# A minibinder for a bacterial ArsR-type protein

The starting design is an 89-residue minibinder that lays its first and third helices against a bacterial HTH ArsR-type domain-containing protein. All structures here, and every gain, loss or neutral effect, are computed estimates rather than measurements.

Target sequence: MSDKLLESQAAVFKALGHPSRLLMVKALAGGERCVCELRTLVGADMSTVSKHLTVLKNAGVVEADRRGNNIYYRLVLTCLSGVFTCLDADSRCPGVQRPGKCSCS

Starting design: SLEEEFIEEAKEMMREMVEEAAEETGLLSDEHKDYLYDFLDDLIIKHVEKKGKFKDENDMFQEFAYAMLEGDDIIKEFIEELEEEEENQ

Here is the predicted structure of the unmutated complex.
Amino acid sequence: MSDKLLESQAAVFKALGHPSRLLMVKALAGGERCVCELRTLVGADMSTVSKHLTVLKNAGVVEADRRGNNIYYRLVLTCLSGVFTCLDADSRCPGVQRPGKCSCS
Amino acid sequence: SLEEEFIEEAKEMMREMVEEAAEETGLLSDEHKDYLYDFLDDLIIKHVEKKGKFKDENDMFQEFAYAMLEGDDIIKEFIEELEEEEENQ
Repeated sequence: MSDKLLESQAAVFKALGHPSRLLMVKALAGGERCVCELRTLVGADMSTVSKHLTVLKNAGVVEADRRGNNIYYRLVLTCLSGVFTCLDADSRCPGVQRPGKCSCS
Repeated sequence: SLEEEFIEEAKEMMREMVEEAAEETGLLSDEHKDYLYDFLDDLIIKHVEKKGKFKDENDMFQEFAYAMLEGDDIIKEFIEELEEEEENQ
């Protein structure tokens, strides 16, 4: 049972381990979005965007909801907002080497 | 056309999804894959037939995203049935 939990948790991190997927999840932390908004955000073709969203859905990170002709996605693992807050604080000190002090937590 | 683009892109992605599932599970024989390819091809055609003509690229992409969700569910359900058959043996 603990092995299944760790596998599930590892799958979440694997799903986040792509810049395009991470970008979409960060956007969804701010609220649900239709699939066209997510495509515009990523700037990739529809097959690539759809595959990324399927990876995120299968990992339990996001959920899809069809509303008429539109598909909306929402963040299910809302706890990830805290992770992004932490990472964003670090990214305010961007680059590999910076002359000043970083205030990341 | 948008309809031709939809069909080509959806077929390619559905085949990738089947191949990935086969690699991950080890449960899909060549015969199983051929069945899924045919079933998913039919599903793709039905999406185009139901729409008739896409209004624009956004309309096509919305339908594409829906088709991919259905295809993923179909592949997962098929694999679950195979797992049940294996357990009954």

Binder helix 1 runs along target M46, S47, S50 and K51. Helix 3 covers more ground, from target V35, C36 and M46, past the strand residues R66, N70 and I71, to T54, K57 and N58. Each candidate is made from the best design so far and compared with it, and its edits carry forward only if it takes that place.

## Helix 3 beside target M46 and N70

Q: Binder M60 rests on target M46, while binder M17 and I79 have no lasting target contact. What do M17L, M60Q and I79V do together?

A: Predicted binding is weaker. Q60 still meets target M46, L17 grazes target T54, and V79 makes no steady contact, while binder M13 loses target S50. A polar amide may be a poorer partner for methionine, but the edits are not separated here.

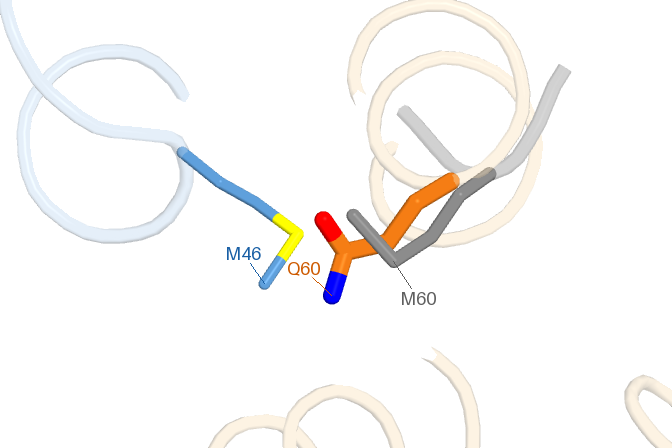
M60Q beside target M46, with the old side chain gray, the new one orange and the target blue. Each close-up shows one of several predicted models, with close polar atoms joined by dashes; the description keeps to bonds found in a majority of the models.

Q: Binder Q62 touches target C36 and N70, and hydrogen bonds to N70 and the I71 backbone. How does Q62N fare?

A: Predicted affinity decreases. N62 keeps the backbone bond but lies against target N69 instead of C36 and N70. The same amide on a side chain one carbon shorter probably reaches those partners less easily.

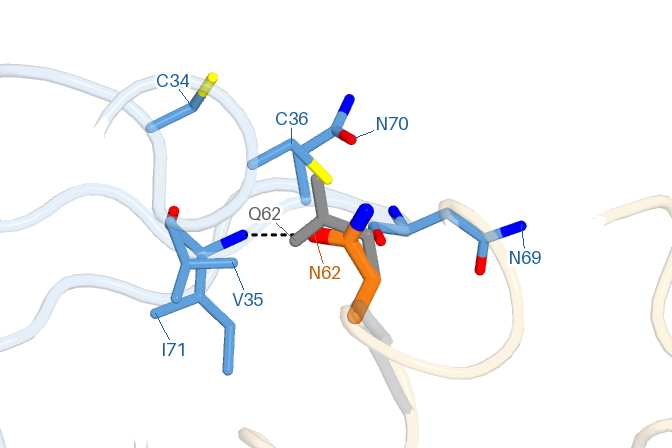
Q62N among target C36, N69, N70 and I71.

Q: What if Q62S replaces that hydrogen-bonding glutamine with a small hydroxyl side chain?

A: The edit is predicted to diminish binding. S62 only brushes target V35, C36, N69, N70 and I71, and the hydrogen bonds disappear. Serine seems too short to span the gap.

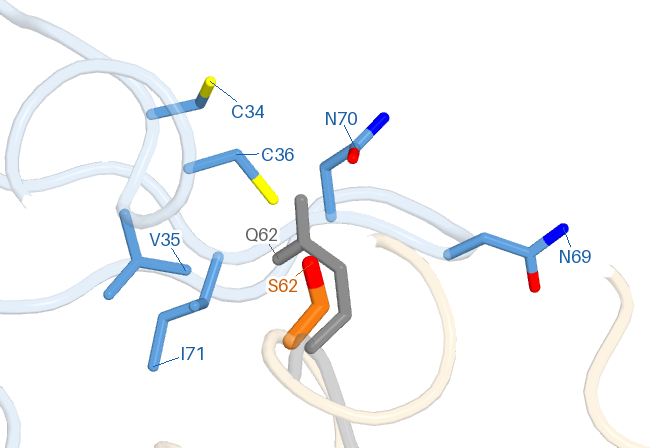
Q62S with target V35, C36, N69, N70 and I71.

Q: Binder M13 lies on target S47, S50 and K51, and binder Q62 bonds to target N70 and I71. Binder K76 hydrogen bonds to target N58, close to the positive target K57. What comes of M13L, Q62N and K76N?

A: Predicted binding is stronger, and this candidate becomes the best design so far. L13 contacts target S47 and K51, N62 rests on target N69, and N76 keeps the bond to target N58 without a positive charge beside K57. Relief of that repulsion is a plausible reason. Since Q62N alone is a predicted loss, the benefit probably comes from the other edits or from the combination.

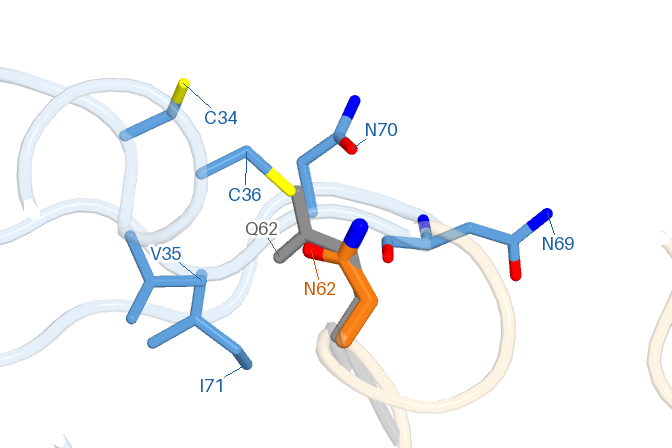
Q62N, one of this candidate's edits, near target C36, N69, N70 and I71.

## Along the face of helix 3

Q: Binder M60 contacts target M46. Binder D72 touches target T54, forms a salt bridge with K57 and hydrogen bonds to N58. What happens with M60F and D72L?

A: The result is a large predicted loss. The binder cannot be placed reliably on the target, so its new contacts are unknown. Leucine cannot supply aspartate's polar bonds, and phenylalanine may crowd target M46; either could contribute.

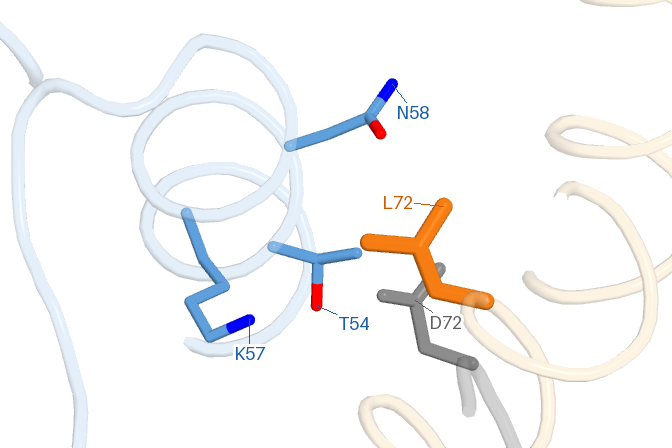
D72L with target T54, K57 and N58.

Q: How does M60I alone fare at the contact with target M46?

A: It is predicted to be damaging. I60 still touches M46 and binder E57 gains a salt bridge to target R39, but binder E9 loses its hydrogen bond to target S47. Branched isoleucine may shift the fit where a flexible, nonpolar chain sits more easily.

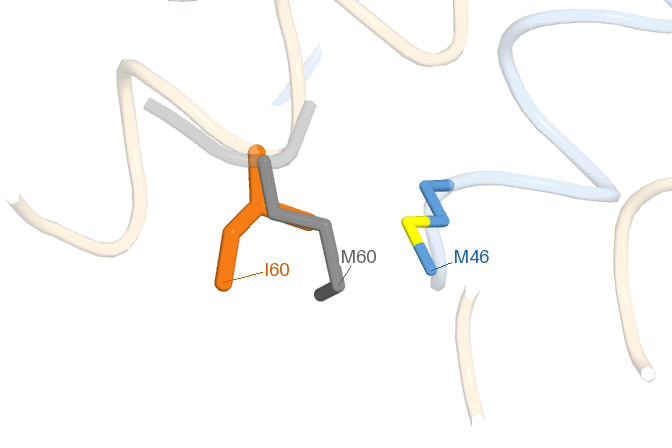
M60I next to target M46.

Q: Binder D72 engages target T54, K57 and N58. What does D72E do by lengthening the side chain while keeping its charge?

A: Predicted affinity falls. E72 retains only the salt bridge with target K57. Binder D73 also loses its bridge to K57, and binder E20 its bridge to target K51. Aspartate's shorter reach appears to matter as well as its charge.

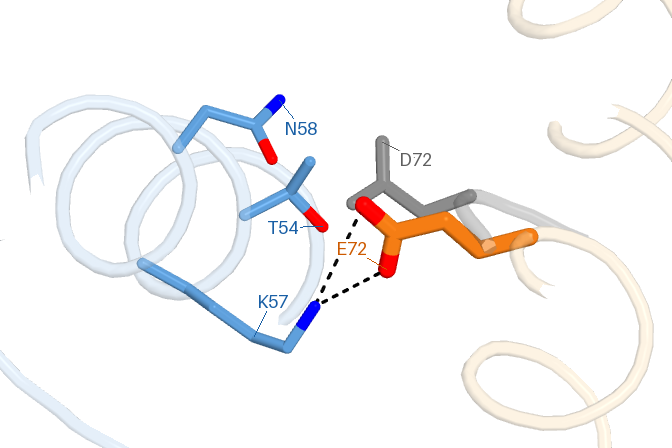
D72E facing target T54, K57 and N58.

Q: Binder F61 nestles among target V35, C36, R39, M46 and V49. What is the effect of F61P?

A: Predicted binding is far weaker, and no dependable arrangement of the complex emerges. Proline removes a broad nonpolar surface and lacks the backbone hydrogen used in helical bonding, so it may disturb both the contact and helix 3.

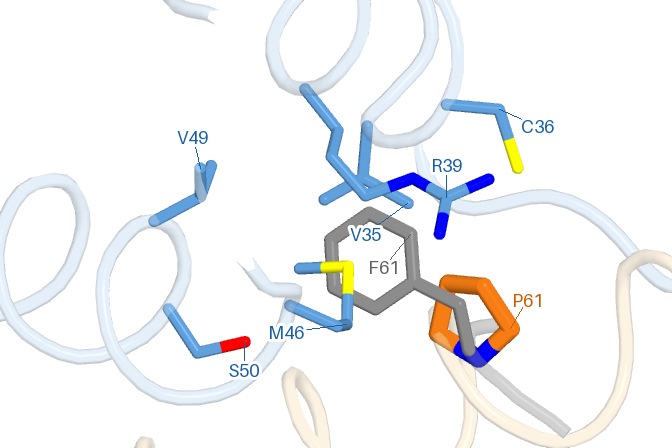
F61P amid target V35, C36, R39, M46 and V49.

## Around target K51, K57 and V35

Q: Binder M17 has no steady partner on the target, and binder E20 forms a salt bridge with target K51. What follows from M17L and E20D?

A: The pair is predicted to boost binding, and both edits join the best design so far. L17 settles against target K51 and T54, D20 keeps the salt bridge, and binder A65 gains contact with target I71. The added nonpolar contact may explain the gain, although neither edit is tested alone and M17L also appears in an earlier candidate with a predicted loss.

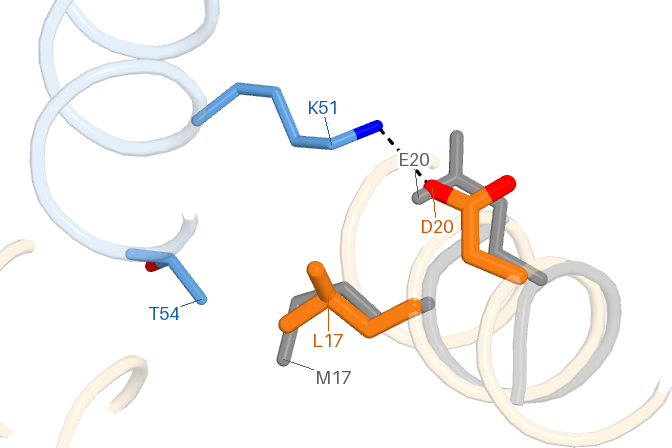
M17L and E20D beside target K51 and T54.

Q: Binder L13 now leans on target K51. What does L13A change?

A: Predicted affinity decreases. A13 makes only glancing contact with target S47, and binder L17 loses K51 too. The leucines probably support each other against the hydrocarbon stem of that lysine, a job for which alanine is too small.

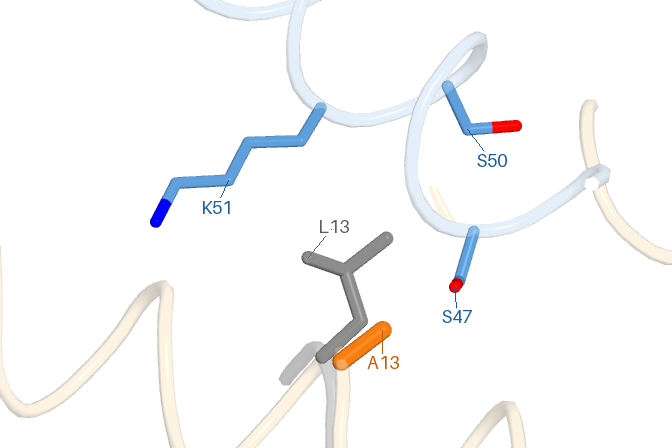
L13A near target S47, S50 and K51.

Q: Binder D20 and D73 form salt bridges with target K51 and K57 respectively, and binder F61 fills the patch around target V35. How do D20N, F61P and D73F fare?

A: They are predicted to be severely damaging, leaving the binder's position uncertain. F61P already causes a large predicted loss alone, so this candidate says little about the cost of removing the acids.

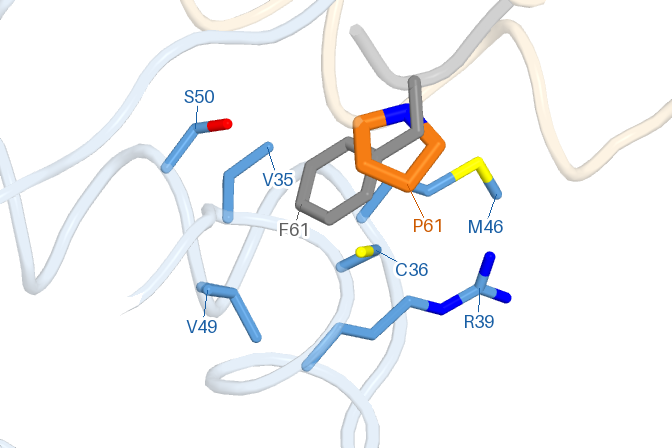
F61P, one of this candidate's edits, with target V35, C36, R39, M46 and V49.

Q: Binder E5 skims target M46, binder L69 rests on target K57 and A64, and binder N76 hydrogen bonds to target N58. What about E5N, L69Q and N76A?

A: This candidate brings a predicted loss. N5 remains marginal, Q69 keeps target K57 but loses A64, and A76 has no lasting contact. Both the reduced nonpolar contact and the missing hydrogen bond could be responsible.

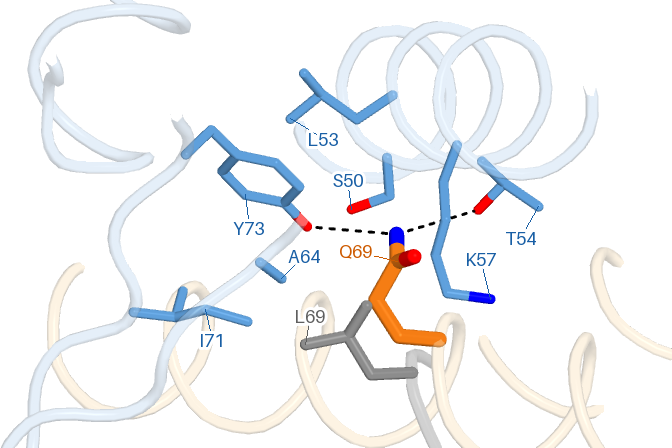
L69Q with nearby target residues, including T54, K57, A64 and I71.

Q: The ring of binder F61 contacts target V35, C36, R39, M46 and V49. What does F61M do?

A: Predicted affinity increases, and M61 is carried into the best design so far. It keeps all those partners except target V49, so added contacts do not explain the result. Flexible methionine may simply fit this patch more comfortably than a rigid ring.

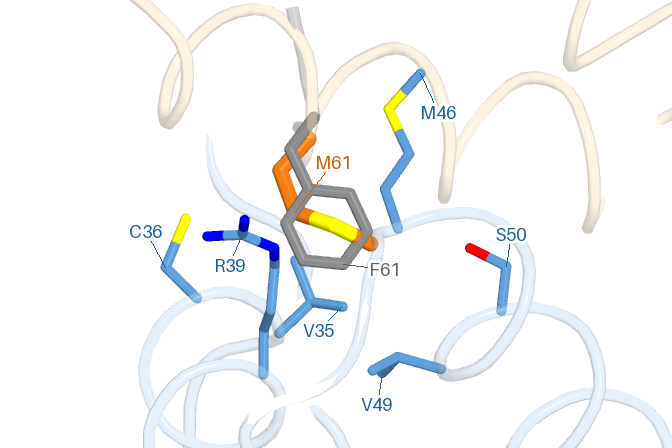
F61M among target V35, C36, R39, M46 and V49.

## The surface at target M46, S47 and S50

Q: Binder E9 lies against target M46 and hydrogen bonds to S47. How does the shorter acid in E9D compare?

A: Predicted binding is much weaker. D9 still touches target M46, but the bond to S47 is gone. Glutamate's extra carbon is probably needed to bring the carboxylate within reach of the serine.

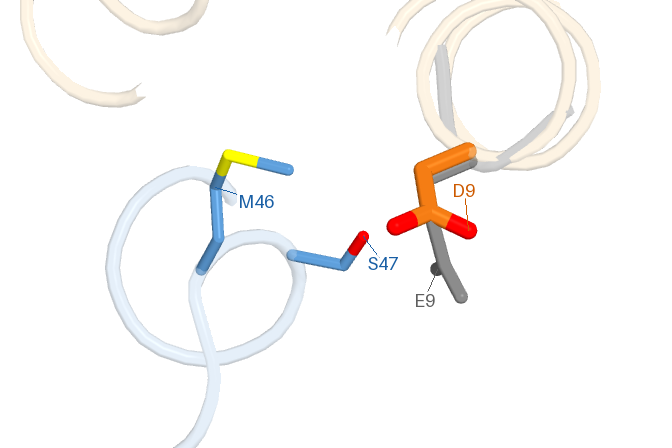
E9D beside target M46 and S47.

Q: Binder F64 covers target M46, S47 and S50, whereas binder N88 has no steady target contact. What results from F64K and N88E?

A: Predicted affinity drops sharply, with no trustworthy placement of the binder. Putting a charge where the ring sits is the likelier cause, given that position 88 lies outside the interface, but neither edit is isolated.

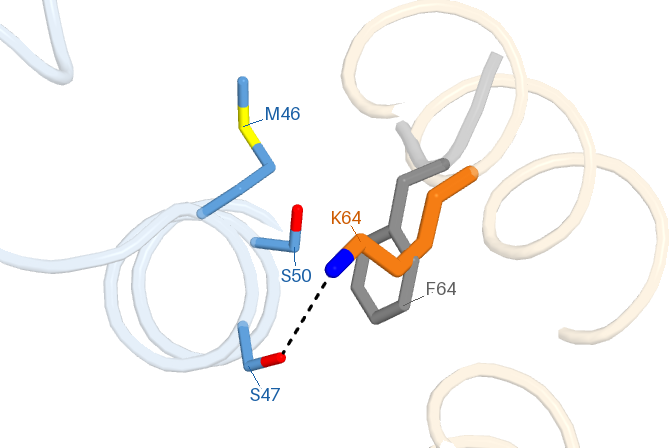
F64K with target M46, S47 and S50.

Q: F64Y adds a hydroxyl to the binder ring that covers target M46, S47 and S50. What is its effect?

A: It is predicted to diminish binding greatly. Y64 keeps target M46 and S50 but loses S47. Binder E9 loses target M46, and binder L17 loses target K51. Elsewhere, binder N62 and Y66 gain hydrogen bonds to the target backbone at N69 and G68 respectively, and binder L69 reaches target I71. The hydroxyl may be hard to accommodate, shifting the binder at the expense of helix 1.

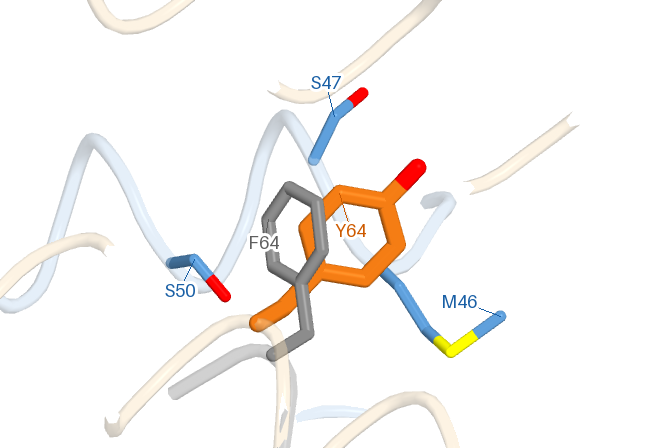
F64Y against target M46, S47 and S50.

Q: Binder L17 contacts target K51 and T54, binder E57 grazes target R39, and binder F64 sits over target M46, S47 and S50. What do L17H, E57I and F64V do?

A: They give a large predicted loss, and the complex is too uncertain for contacts to be read. Valine may leave a gap where the ring sits, and histidine may suit leucine's site poorly, though their shares cannot be separated.

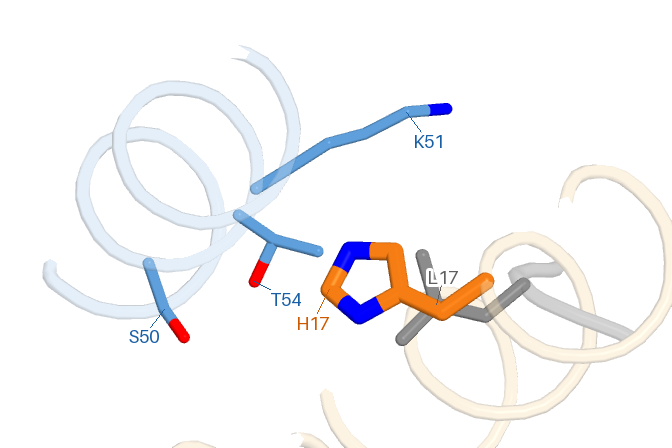
L17H near target S50, K51 and T54.

## Target C36 and the strands

Q: Binder N58 touches target C36. What happens when N58D makes it an acid?

A: The edit is predicted to be tolerated, with essentially no change, and the best design so far keeps its asparagine. D58 still touches target C36, suggesting that this contact depends more on shape than on charge.

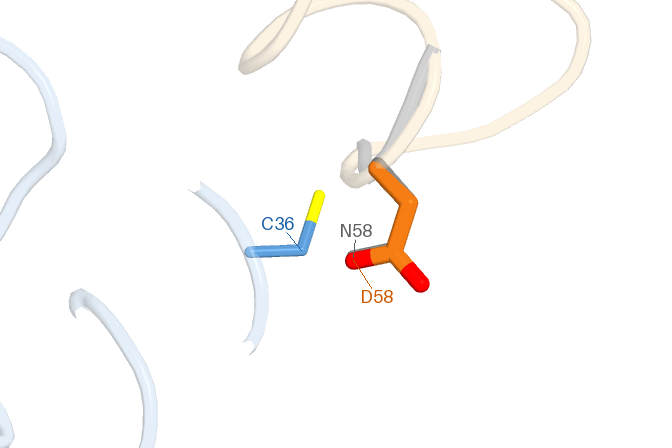
Binder N58D next to target C36.

Q: Binder E16 forms a salt bridge with target K51. Binder Y66 hydrogen bonds to target R66 and lies against it and I71, while binder L69 contacts target K57 and A64. How do E16A, Y66L and L69M fare?

A: Predicted binding is far weaker. A16 loses the salt bridge, L66 keeps its neighbours without the hydrogen bond, and M69 only brushes its partners. Binder M61 gains target V49, but binder N62 loses its bond to the target I71 backbone. These losses may add up, and no single edit can be blamed.

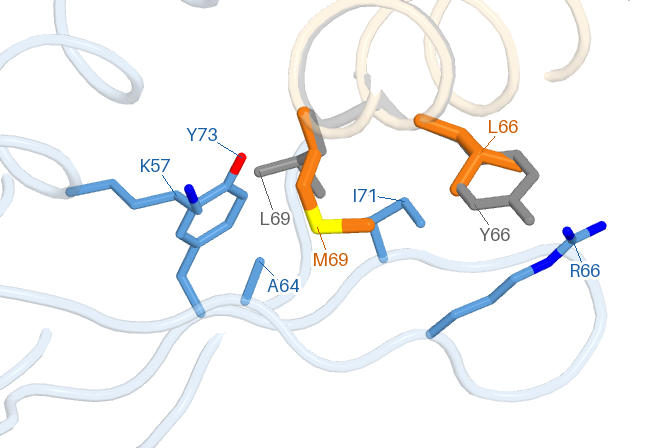
L69M and Y66L with target K57, A64, R66, I71 and Y73.

## The whole interface

The best design overall carries M13L, M17L, E20D, F61M, Q62N and K76N. Its predicted binding is far stronger than that of the starting design, and its interface is modelled with confidence.

Final design: SLEEEFIEEAKELMRELVEDAAEETGLLSDEHKDYLYDFLDDLIIKHVEKKGKFKDENDMMNEFAYAMLEGDDIINEFIEELEEEEENQ

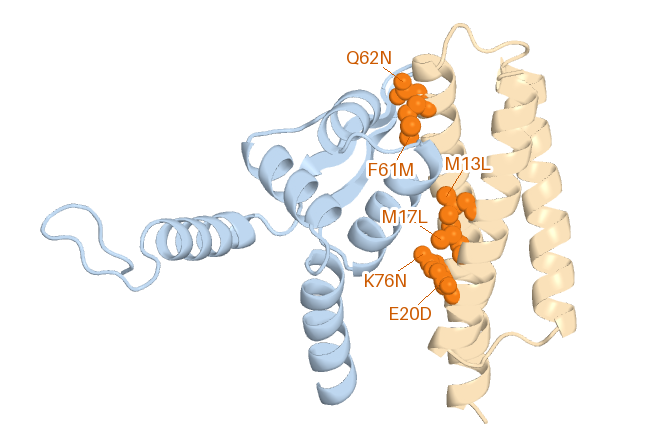
The final complex, with the target pale blue, the binder pale orange and the side chains that differ from the start as orange spheres.

## What this target wants from a binder

The predictions favor a nonpolar centre, with binder F64 over target M46, S47 and S50, and flexible methionines at binder positions 60 and 61 against the patch formed by target V35, C36 and M46. Leucines at binder positions 13, 17 and 69 suit the surfaces around target K51 and K57, although the evidence for 17 and 69 comes only from combined edits.

Around that centre, they favor polar side chains of the proper length: glutamate at binder position 9 to reach target S47, and aspartate at 72 to engage target T54, K57 and N58. In the final model, binder E16, D20, E63 and D73 pair with the target's positive K51, R66 and K57, binder Y66 bonds to target R66, and neutral N76 bonds to target N58. Binder position 62 suits an amide that can reach target N70 and the I71 backbone. The final design has asparagine there, but glutamine is preferred in the direct comparison.

The predictions argue most strongly against proline at binder position 61, replacing F64 even with tyrosine, and shortening E9. They also disfavor very small side chains at 13 and 62, isoleucine at 60 and a longer acid at 72.